Editing a nanobody against UPF0342 protein HPY66_3350

The target is UPF0342 protein HPY66_3350 from Bacillota, or possibly one domain of it: MNPYDIAHQLARTLKDSPEYKEYRELKKVVDADEEKKKIVEDFRKKQYELQTMKAMGQDIGEGEMEKLHYLYNLASMDENIKSLIRAEQRLGQLLTDIYKIIGDALKPEEQI

The starting nanobody, numbered sequentially along its chain, is: EVQLVESGGGLVQAGGSLRLSCVASGITLSSNATAWYRQPPGNERDWVATIFFFLTFYADSVKGRFTVSRDNAKNTLYLQMNSLEPEDTATYYCWDGDNQIWGQGTLVTVSS

Structure prediction before any mutation:
Amino acid sequence: MNPYDIAHQLARTLKDSPEYKEYRELKKVVDADEEKKKIVEDFRKKQYELQTMKAMGQDIGEGEMEKLHYLYNLASMDENIKSLIRAEQRLGQLLTDIYKIIGDALKPEEQI
Amino acid sequence: EVQLVESGGGLVQAGGSLRLSCVASGITLSSNATAWYRQPPGNERDWVATIFFFLTFYADSVKGRFTVSRDNAKNTLYLQMNSLEPEDTATYYCWDGDNQIWGQGTLVTVSS
């Protein structure tokens, strides 16, 4: 069985995982409410903008960070949005663990 | 009782260093969004530094001099302040974004 066949099996397994299912259900609930959907979109857009500015070495003004804090506070006031954010973190951790398994297996020698 | 308690403030001469601590009790300190703010005498509260998920952000006025960090085992947020200047004189506050709470503040006075 070649690596591409196994990668497709892994992708199917990930889509059936509790982490992905929880994320999908919470995203469906949040996206069904246009006000909540907009809150999440505004928050994610600002988060991405600041991450990009930091990666490019740009200065991040006090107003930009306070806007991010405001949007995060707004998102955190809704239990479904809060749960969605946490579900995304859990799914991200699952993917990180998988990448670590692959990376450890490909280490040339020294087992740590 | 749920609270954040800052400590480590005091009187220090310009060029000196201080490390502020913010210990959370009654709650687990947020892993997603924690920050330091400061309020100079007679002025508005200003943003200082943030840990947001995996990233750290700093106000331009403290970049390179201050370092924000956290110790999850001790449920504590830190602010290491180096090369202190009189303009850093303020009451420093800890903020937890998940729980929407502030600490009571710790006074830092930097003398010439």

Every structure and change in binding described here is a computer's prediction, not a laboratory observation.

Is binding lost with T56W and W95N? In the starting nanobody, our first template, Thr56 makes a backbone hydrogen bond to target Lys54, and Trp95 rests against target His69. Yes, predicted binding declines. The mutant cannot be placed reliably on the target, so its contacts are unknown. Losing the broad ring beside His69 may hurt, but so may the added bulk at position 56.

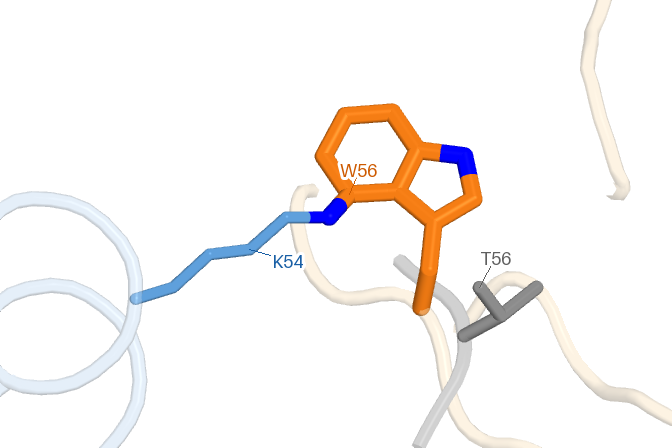
T56W near target Lys54, with the old side chain in gray, the new one in orange and the target in blue. Throughout, dashed lines are the polar contacts of just the one model drawn; some don't hold up in repeat predictions, and the text doesn't count them.

Do N32Q and T50L undermine what the template already does well? Its Asn32 hydrogen-bonds to target Tyr72 and Gln89, while Thr50 touches target Met65 and hydrogen-bonds to His69. No, the mutant is predicted to keep pace, and the template stays. Gln32 now bonds to the backbone of target Ile85, and Leu50 lies against target Met65 and Leu68. New nonpolar contacts may offset the lost hydrogen bonds, including that between binder Asp98 and target Tyr72.

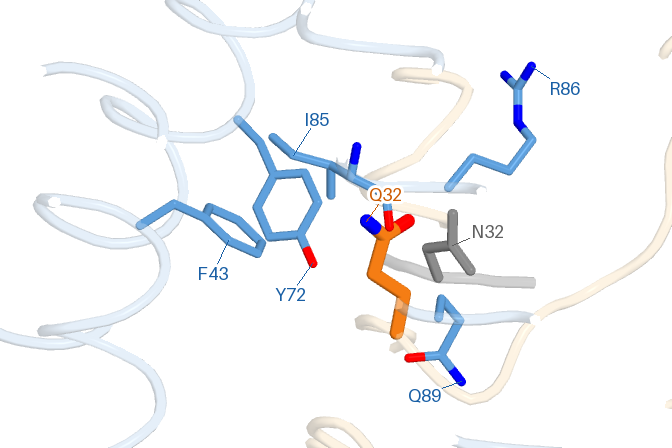
N32Q with target Phe43, Tyr72, Ile85, Arg86 and Gln89.

Can the G97Q mutant out-bind the template, whose Gly97 only grazes target Tyr72, Asn73 and Ser76? No, it is predicted to fall far short, with no dependable binding arrangement. Glycine has no side chain and allows unusual backbone angles, so glutamine may crowd the target helix or distort the binder's CDR3 loop.

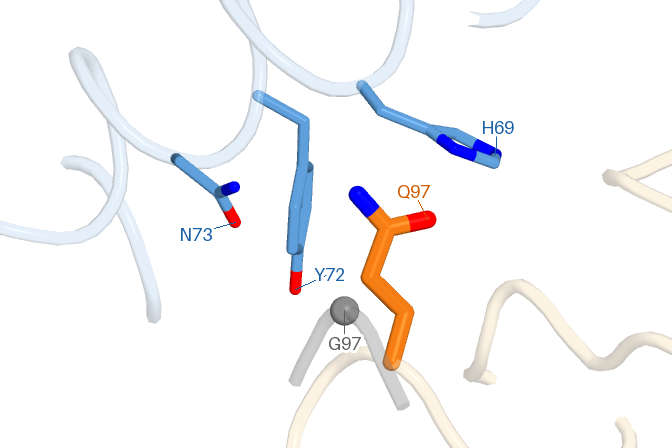
G97Q with target His69, Tyr72 and Asn73.

Is a mutant with T50V and W95F going to bind worse? Binder Thr50 and Trp95 both touch target His69, with Thr50 supplying a hydrogen bond and also meeting target Met65. Yes, the prediction is worse, and the new contacts are uncertain. Both edits look conservative, but valine lacks threonine's hydroxyl and phenylalanine is smaller than tryptophan. Either could loosen the fit around His69.

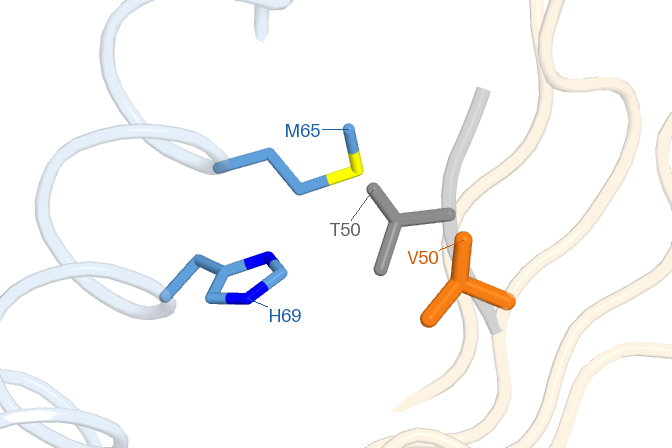
T50V with target Met65 and His69.

Is binding lost with A35L and G97S? Binder Ala35 just brushes target His69, and Gly97 lies lightly against target Tyr72, Asn73 and Ser76. Yes, computed binding declines, and no clear docking emerges. Both edits enlarge small residues, so a shortage of room is plausible at either site.

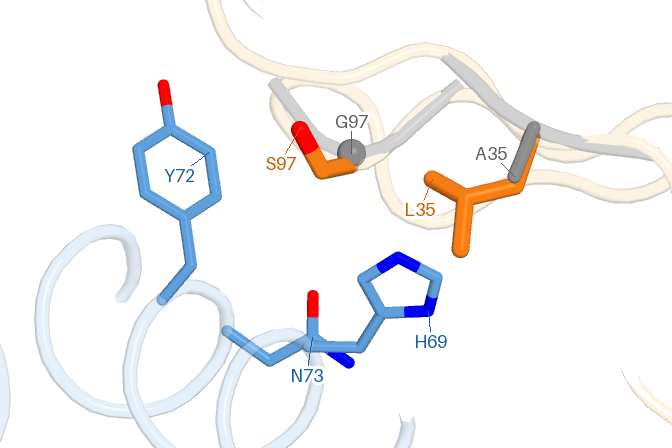
G97S and A35L, overlaid on the template's pose, with target His69, Tyr72 and Asn73.

Do L55E and W95R undermine the template? Its Leu55 leans on target Gln51 and Lys54, and its Trp95 on target His69. Yes, they are predicted to weaken binding. Glutamate might seem a natural partner for Lys54, but there is no trustworthy structure to show such a pairing. Either new charge could be costly where an uncharged side chain was partly buried.

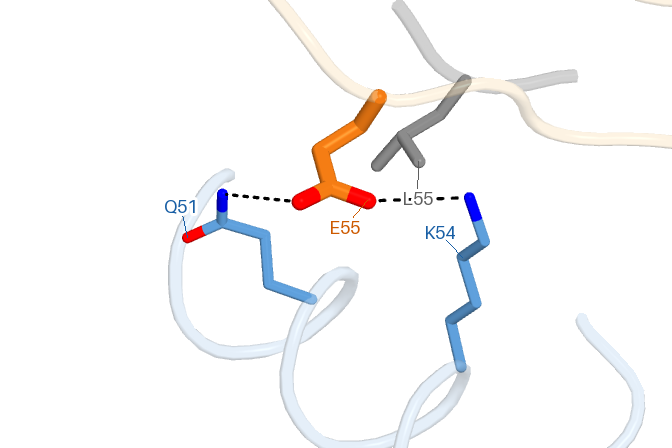
L55E with target Gln51 and Lys54.

Can a mutant carrying A33G and F52D out-bind the template? Binder Ala33 touches target Tyr72, and Phe52 nestles among target Phe43, Gln47, Leu68 and Tyr72. No, it falls short in the prediction, and its placement is unresolved. Aspartate probably suits this largely nonpolar patch poorly, although losing the alanine methyl group may also matter.

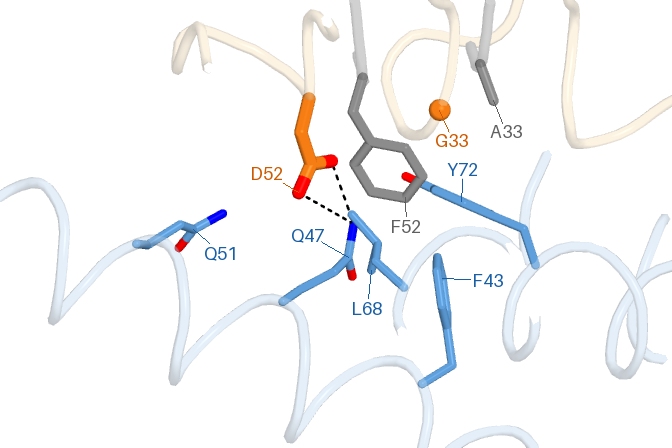
F52D and A33G with target Phe43, Gln47, Gln51, Leu68 and Tyr72.

Is the F52G and G97H mutant going to bind worse? It removes the binder's ring from that same patch and replaces the glycine beside target Tyr72, Asn73 and Ser76. Yes, predicted binding is far worse, with no credible complex to inspect. One edit probably leaves a hollow, while the other may force a ring into too little space.

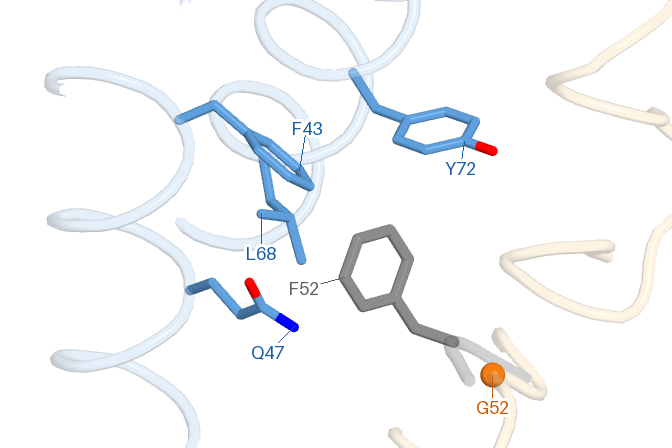
F52G, overlaid on the template's pose, with target Phe43, Gln47, Leu68 and Tyr72.

Is binding lost with A35N and T56G? Binder Ala35 sits just within reach of target His69, and Thr56 has its backbone hydrogen bond to target Lys54. Yes, modelled binding drops sharply, and the mutant's position is uncertain. The old contacts do not explain so large a loss, since glycine can still make backbone bonds. A floppier CDR2 loop or a poorly accommodated Asn35 could be responsible.

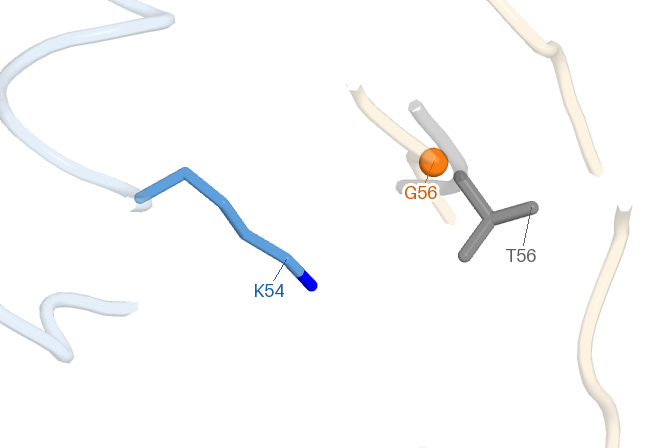
T56G with target Lys54.

Do L55N and F57W undermine what the template does well? Its Leu55 touches target Gln51 and Lys54, while Phe57 sits among target Leu50, Lys54, Ile60 and Met65. No, they build on it, and with better predicted binding this mutant becomes the template.

Asn55 hydrogen-bonds to target Gln51. Trp57 spreads across target Gln47, Leu50, Lys54, Met65 and Leu68, and hydrogen-bonds to the Leu50 backbone. Tryptophan offers a wider ring and an NH donor that phenylalanine lacks, while asparagine's amide complements glutamine's, so either edit could explain the gain. Elsewhere, binder Asn32 trades its bond to target Tyr72 for one to Arg86, and binder Thr56 adds a bond to target Lys54.

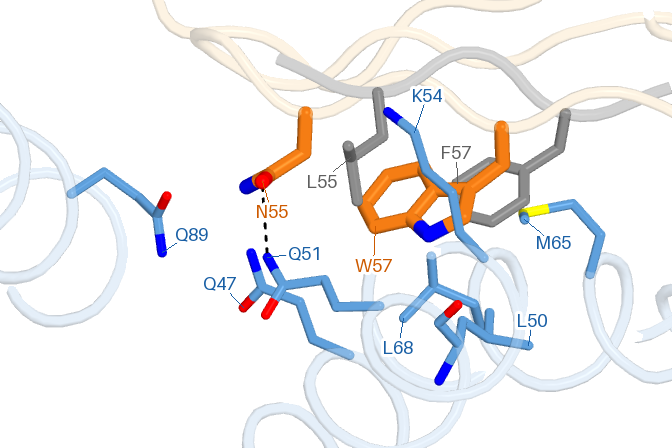
F57W and L55N with target Gln47, Leu50, Gln51, Lys54, Met65 and Leu68.

Can the N55T and W95K mutant out-bind this new template, where Asn55 bonds to target Gln51 and Trp95 still rests on target His69? No, it is computed to fall far short, without a reliable fit. Threonine may be too short to keep the bond, and lysine puts a flexible, charged chain where a flat ring was.

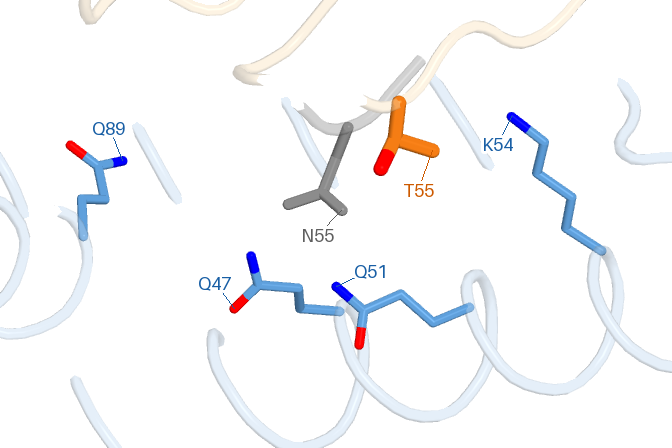
N55T with target Gln47, Gln51, Lys54 and Gln89.

Is the F52W mutant going to bind worse? Binder Phe52 now contacts target Phe43, Gln47, Tyr72, Ile85 and Gln89. Yes, it is expected to be weaker. Trp52 keeps all of those neighbours except Gln89, so the contacts alone say little. The larger ring may fit awkwardly in a space that phenylalanine already fills.

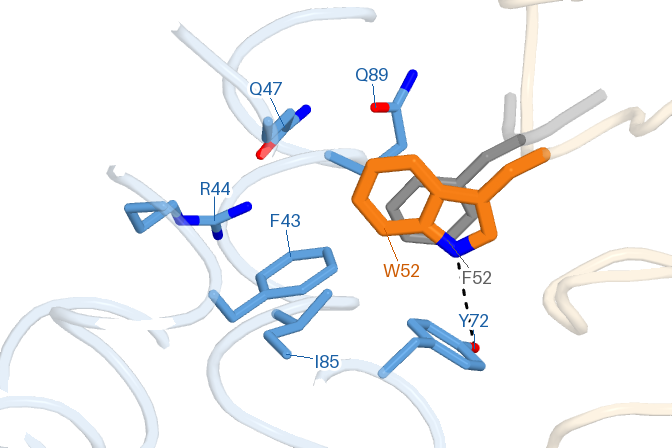
F52W with target Phe43, Arg44, Gln47, Tyr72, Ile85 and Gln89.

Is binding lost with G97N, at the binder glycine that skims target Tyr72, Asn73 and Ser76? Yes, predicted binding falls steeply, and the new contacts cannot be assigned. Glutamine and asparagine have each now done this with no accompanying edit, which suggests that the position needs glycine's small size or backbone freedom.

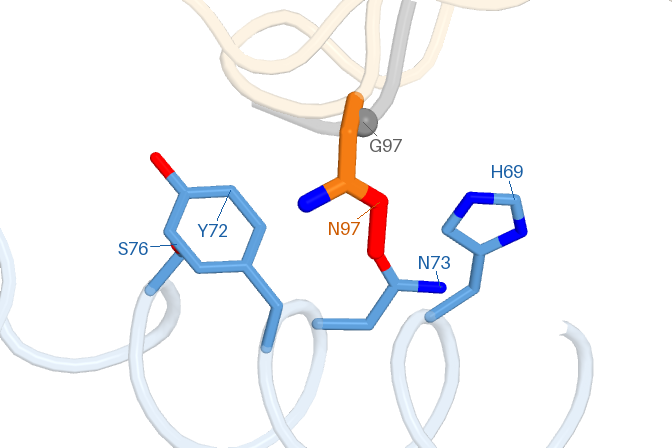
G97N with target His69, Tyr72, Asn73 and Ser76.

Do N32E and N55Y undermine the template, whose Asn32 and Asn55 hydrogen-bond to target Arg86 and Gln51, respectively? Yes, according to the prediction, they do. Glu32 forms a salt bridge with Arg86, but Tyr55 touches Gln51 without bonding to it, and binder Gln100 loses its hydrogen bond to target Asn73. The salt bridge and a new backbone bond between binder Asp98 and target Lys82 apparently fail to cover the cost.

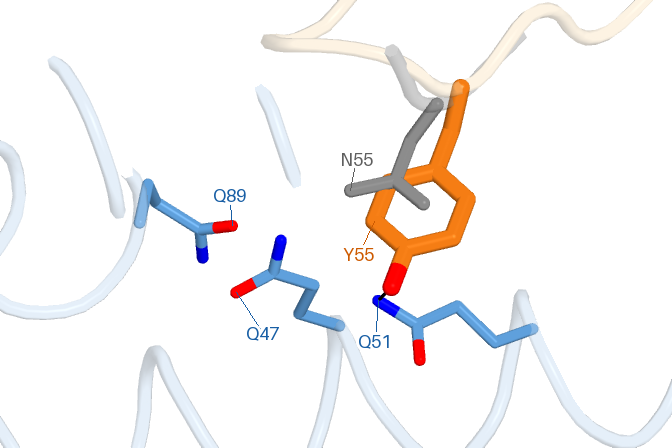
N55Y with target Gln47, Gln51 and Gln89.

Can a mutant with F54I and D98E out-bind the template? Binder Phe54 hardly reaches target Gln93, while Asp98 hydrogen-bonds to target Tyr72 and forms a salt bridge with Arg86. Yes, it can, by a large predicted margin, and it becomes the template.

Glu98 lies against target Tyr72 and Lys82 and forms salt bridges with both Lys82 and Arg86. Its extra methylene plausibly carries the charge closer to these basic residues. Binder Ser31 and Ala33 also gain backbone hydrogen bonds to target Gln89 and Tyr72, respectively, though binder Gln100 loses its bond to target Asn73. Ile54 makes no lasting target contact, but it could help indirectly, so the gain belongs to the pair.

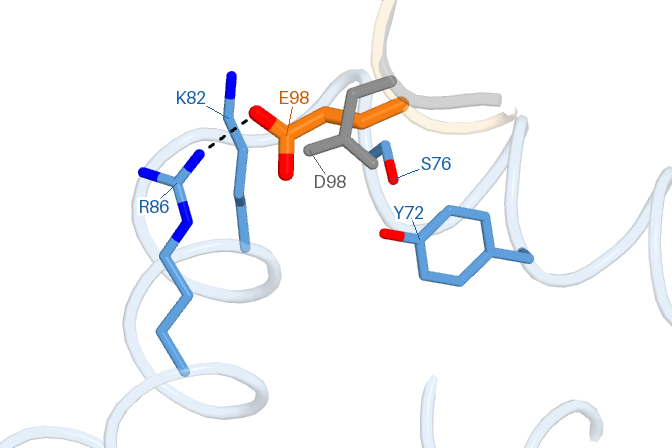
D98E with target Tyr72, Ser76, Lys82 and Arg86.

Is the F52G and F53L mutant going to bind worse? Binder Phe52 meets target Phe43, Gln47, Tyr72 and Ile85, and Phe53 lies along a target helix at Gln89, Gly92 and Gln93. Yes, far worse in the prediction, with no convincing way to dock. Removing these neighbouring rings probably strips away much of the loop's packing surface.

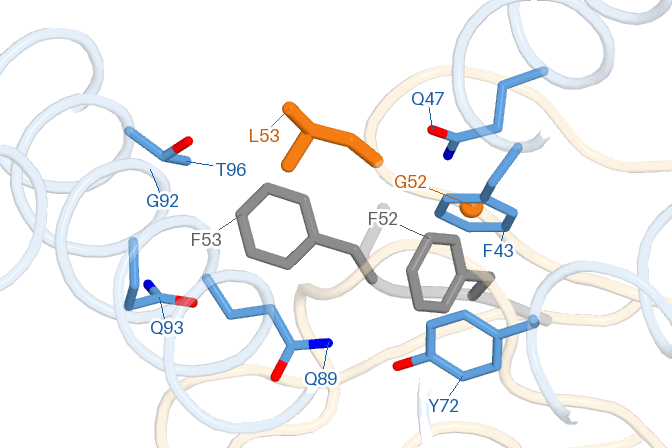
F52G and F53L with target Phe43, Gln47, Tyr72, Gln89, Gly92 and Gln93.

Is binding lost with A33M? Binder Ala33 touches target Tyr72 and makes a backbone hydrogen bond to it. No, predicted binding improves, and this mutant becomes the template. Met33 keeps both interactions and extends to target Phe43, Leu68 and His69. Its flexible, nonpolar chain probably fills space that alanine leaves empty. The gain comes even though binder Glu98 loses its salt bridge to target Lys82, and binder Ser31 a hydrogen bond to target Arg86.

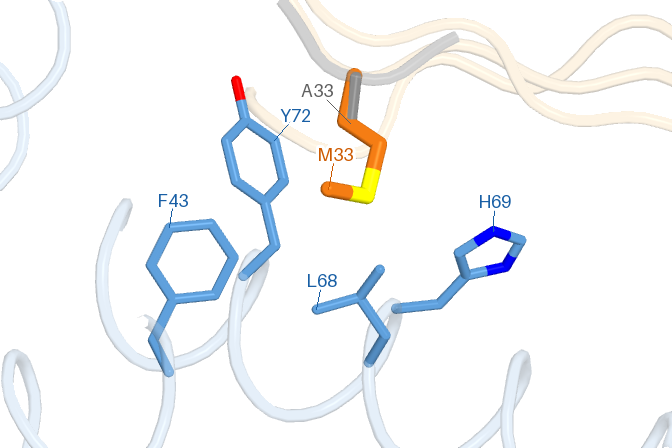
A33M with target Phe43, Leu68, His69 and Tyr72.

Do S31D and F52W undermine this template? Its Ser31 makes a backbone hydrogen bond to target Gln89, and Phe52 touches target Phe43, Gln47, Tyr72, Ile85 and Gln89. Yes, computed binding weakens, so the template stays. Asp31 gives up that bond and rests against target Arg86 without forming a salt bridge. Trp52 keeps the same partners, but binder Met33 loses contact with target His69, and binder Trp47 with target Glu62. The bigger ring may shift the interface, in keeping with F52W alone, though Asp31 could contribute.

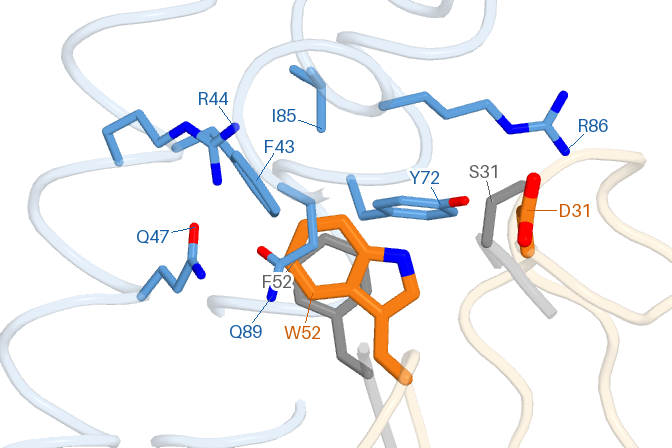
F52W and S31D with target Phe43, Gln47, Tyr72, Ile85, Arg86 and Gln89.

The best design overall carries A33M, F54I, L55N, F57W and D98E. It is predicted to bind far better than the starting nanobody, and its interface is modelled with confidence.

Its sequence is: EVQLVESGGGLVQAGGSLRLSCVASGITLSSNMTAWYRQPPGNERDWVATIFFINTWYADSVKGRFTVSRDNAKNTLYLQMNSLEPEDTATYYCWDGENQIWGQGTLVTVSS

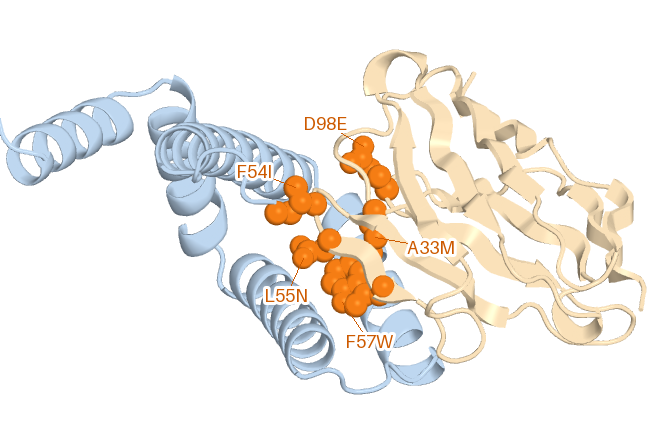
The whole final complex, with the target in pale blue, the binder in pale orange and the side chains that differ from the start as orange spheres.

The predictions favor a binder that covers the nonpolar faces of the target's helices with side chains of well-matched size. That means methionine at binder position 33 and phenylalanine at 52, both against target Phe43 and Tyr72, with binder Phe53 alongside on target Gln89, Gly92 and Gln93. They also favor tryptophan at 57, against target Leu50, Met65 and Leu68, together with asparagine at 55 to bond to target Gln51.

Around that core, the favored design has glutamate at 98, introduced alongside Ile54, pairing with target Arg86. It keeps binder Tyr37, Thr50 and Trp95 around target His69, the bonds from binder Thr56 to target Lys54, and the framework's Trp47 against target Ile60, Glu62 and Met65.

Above all, the predictions favor leaving binder Gly97 alone, however slight its contacts look. They also argue against enlarging, removing or charging the side chain at 52. Replacing Trp95, Thr56 or Ala35 always goes with weaker predicted binding, so those edits are best avoided too, although none is tested on its own.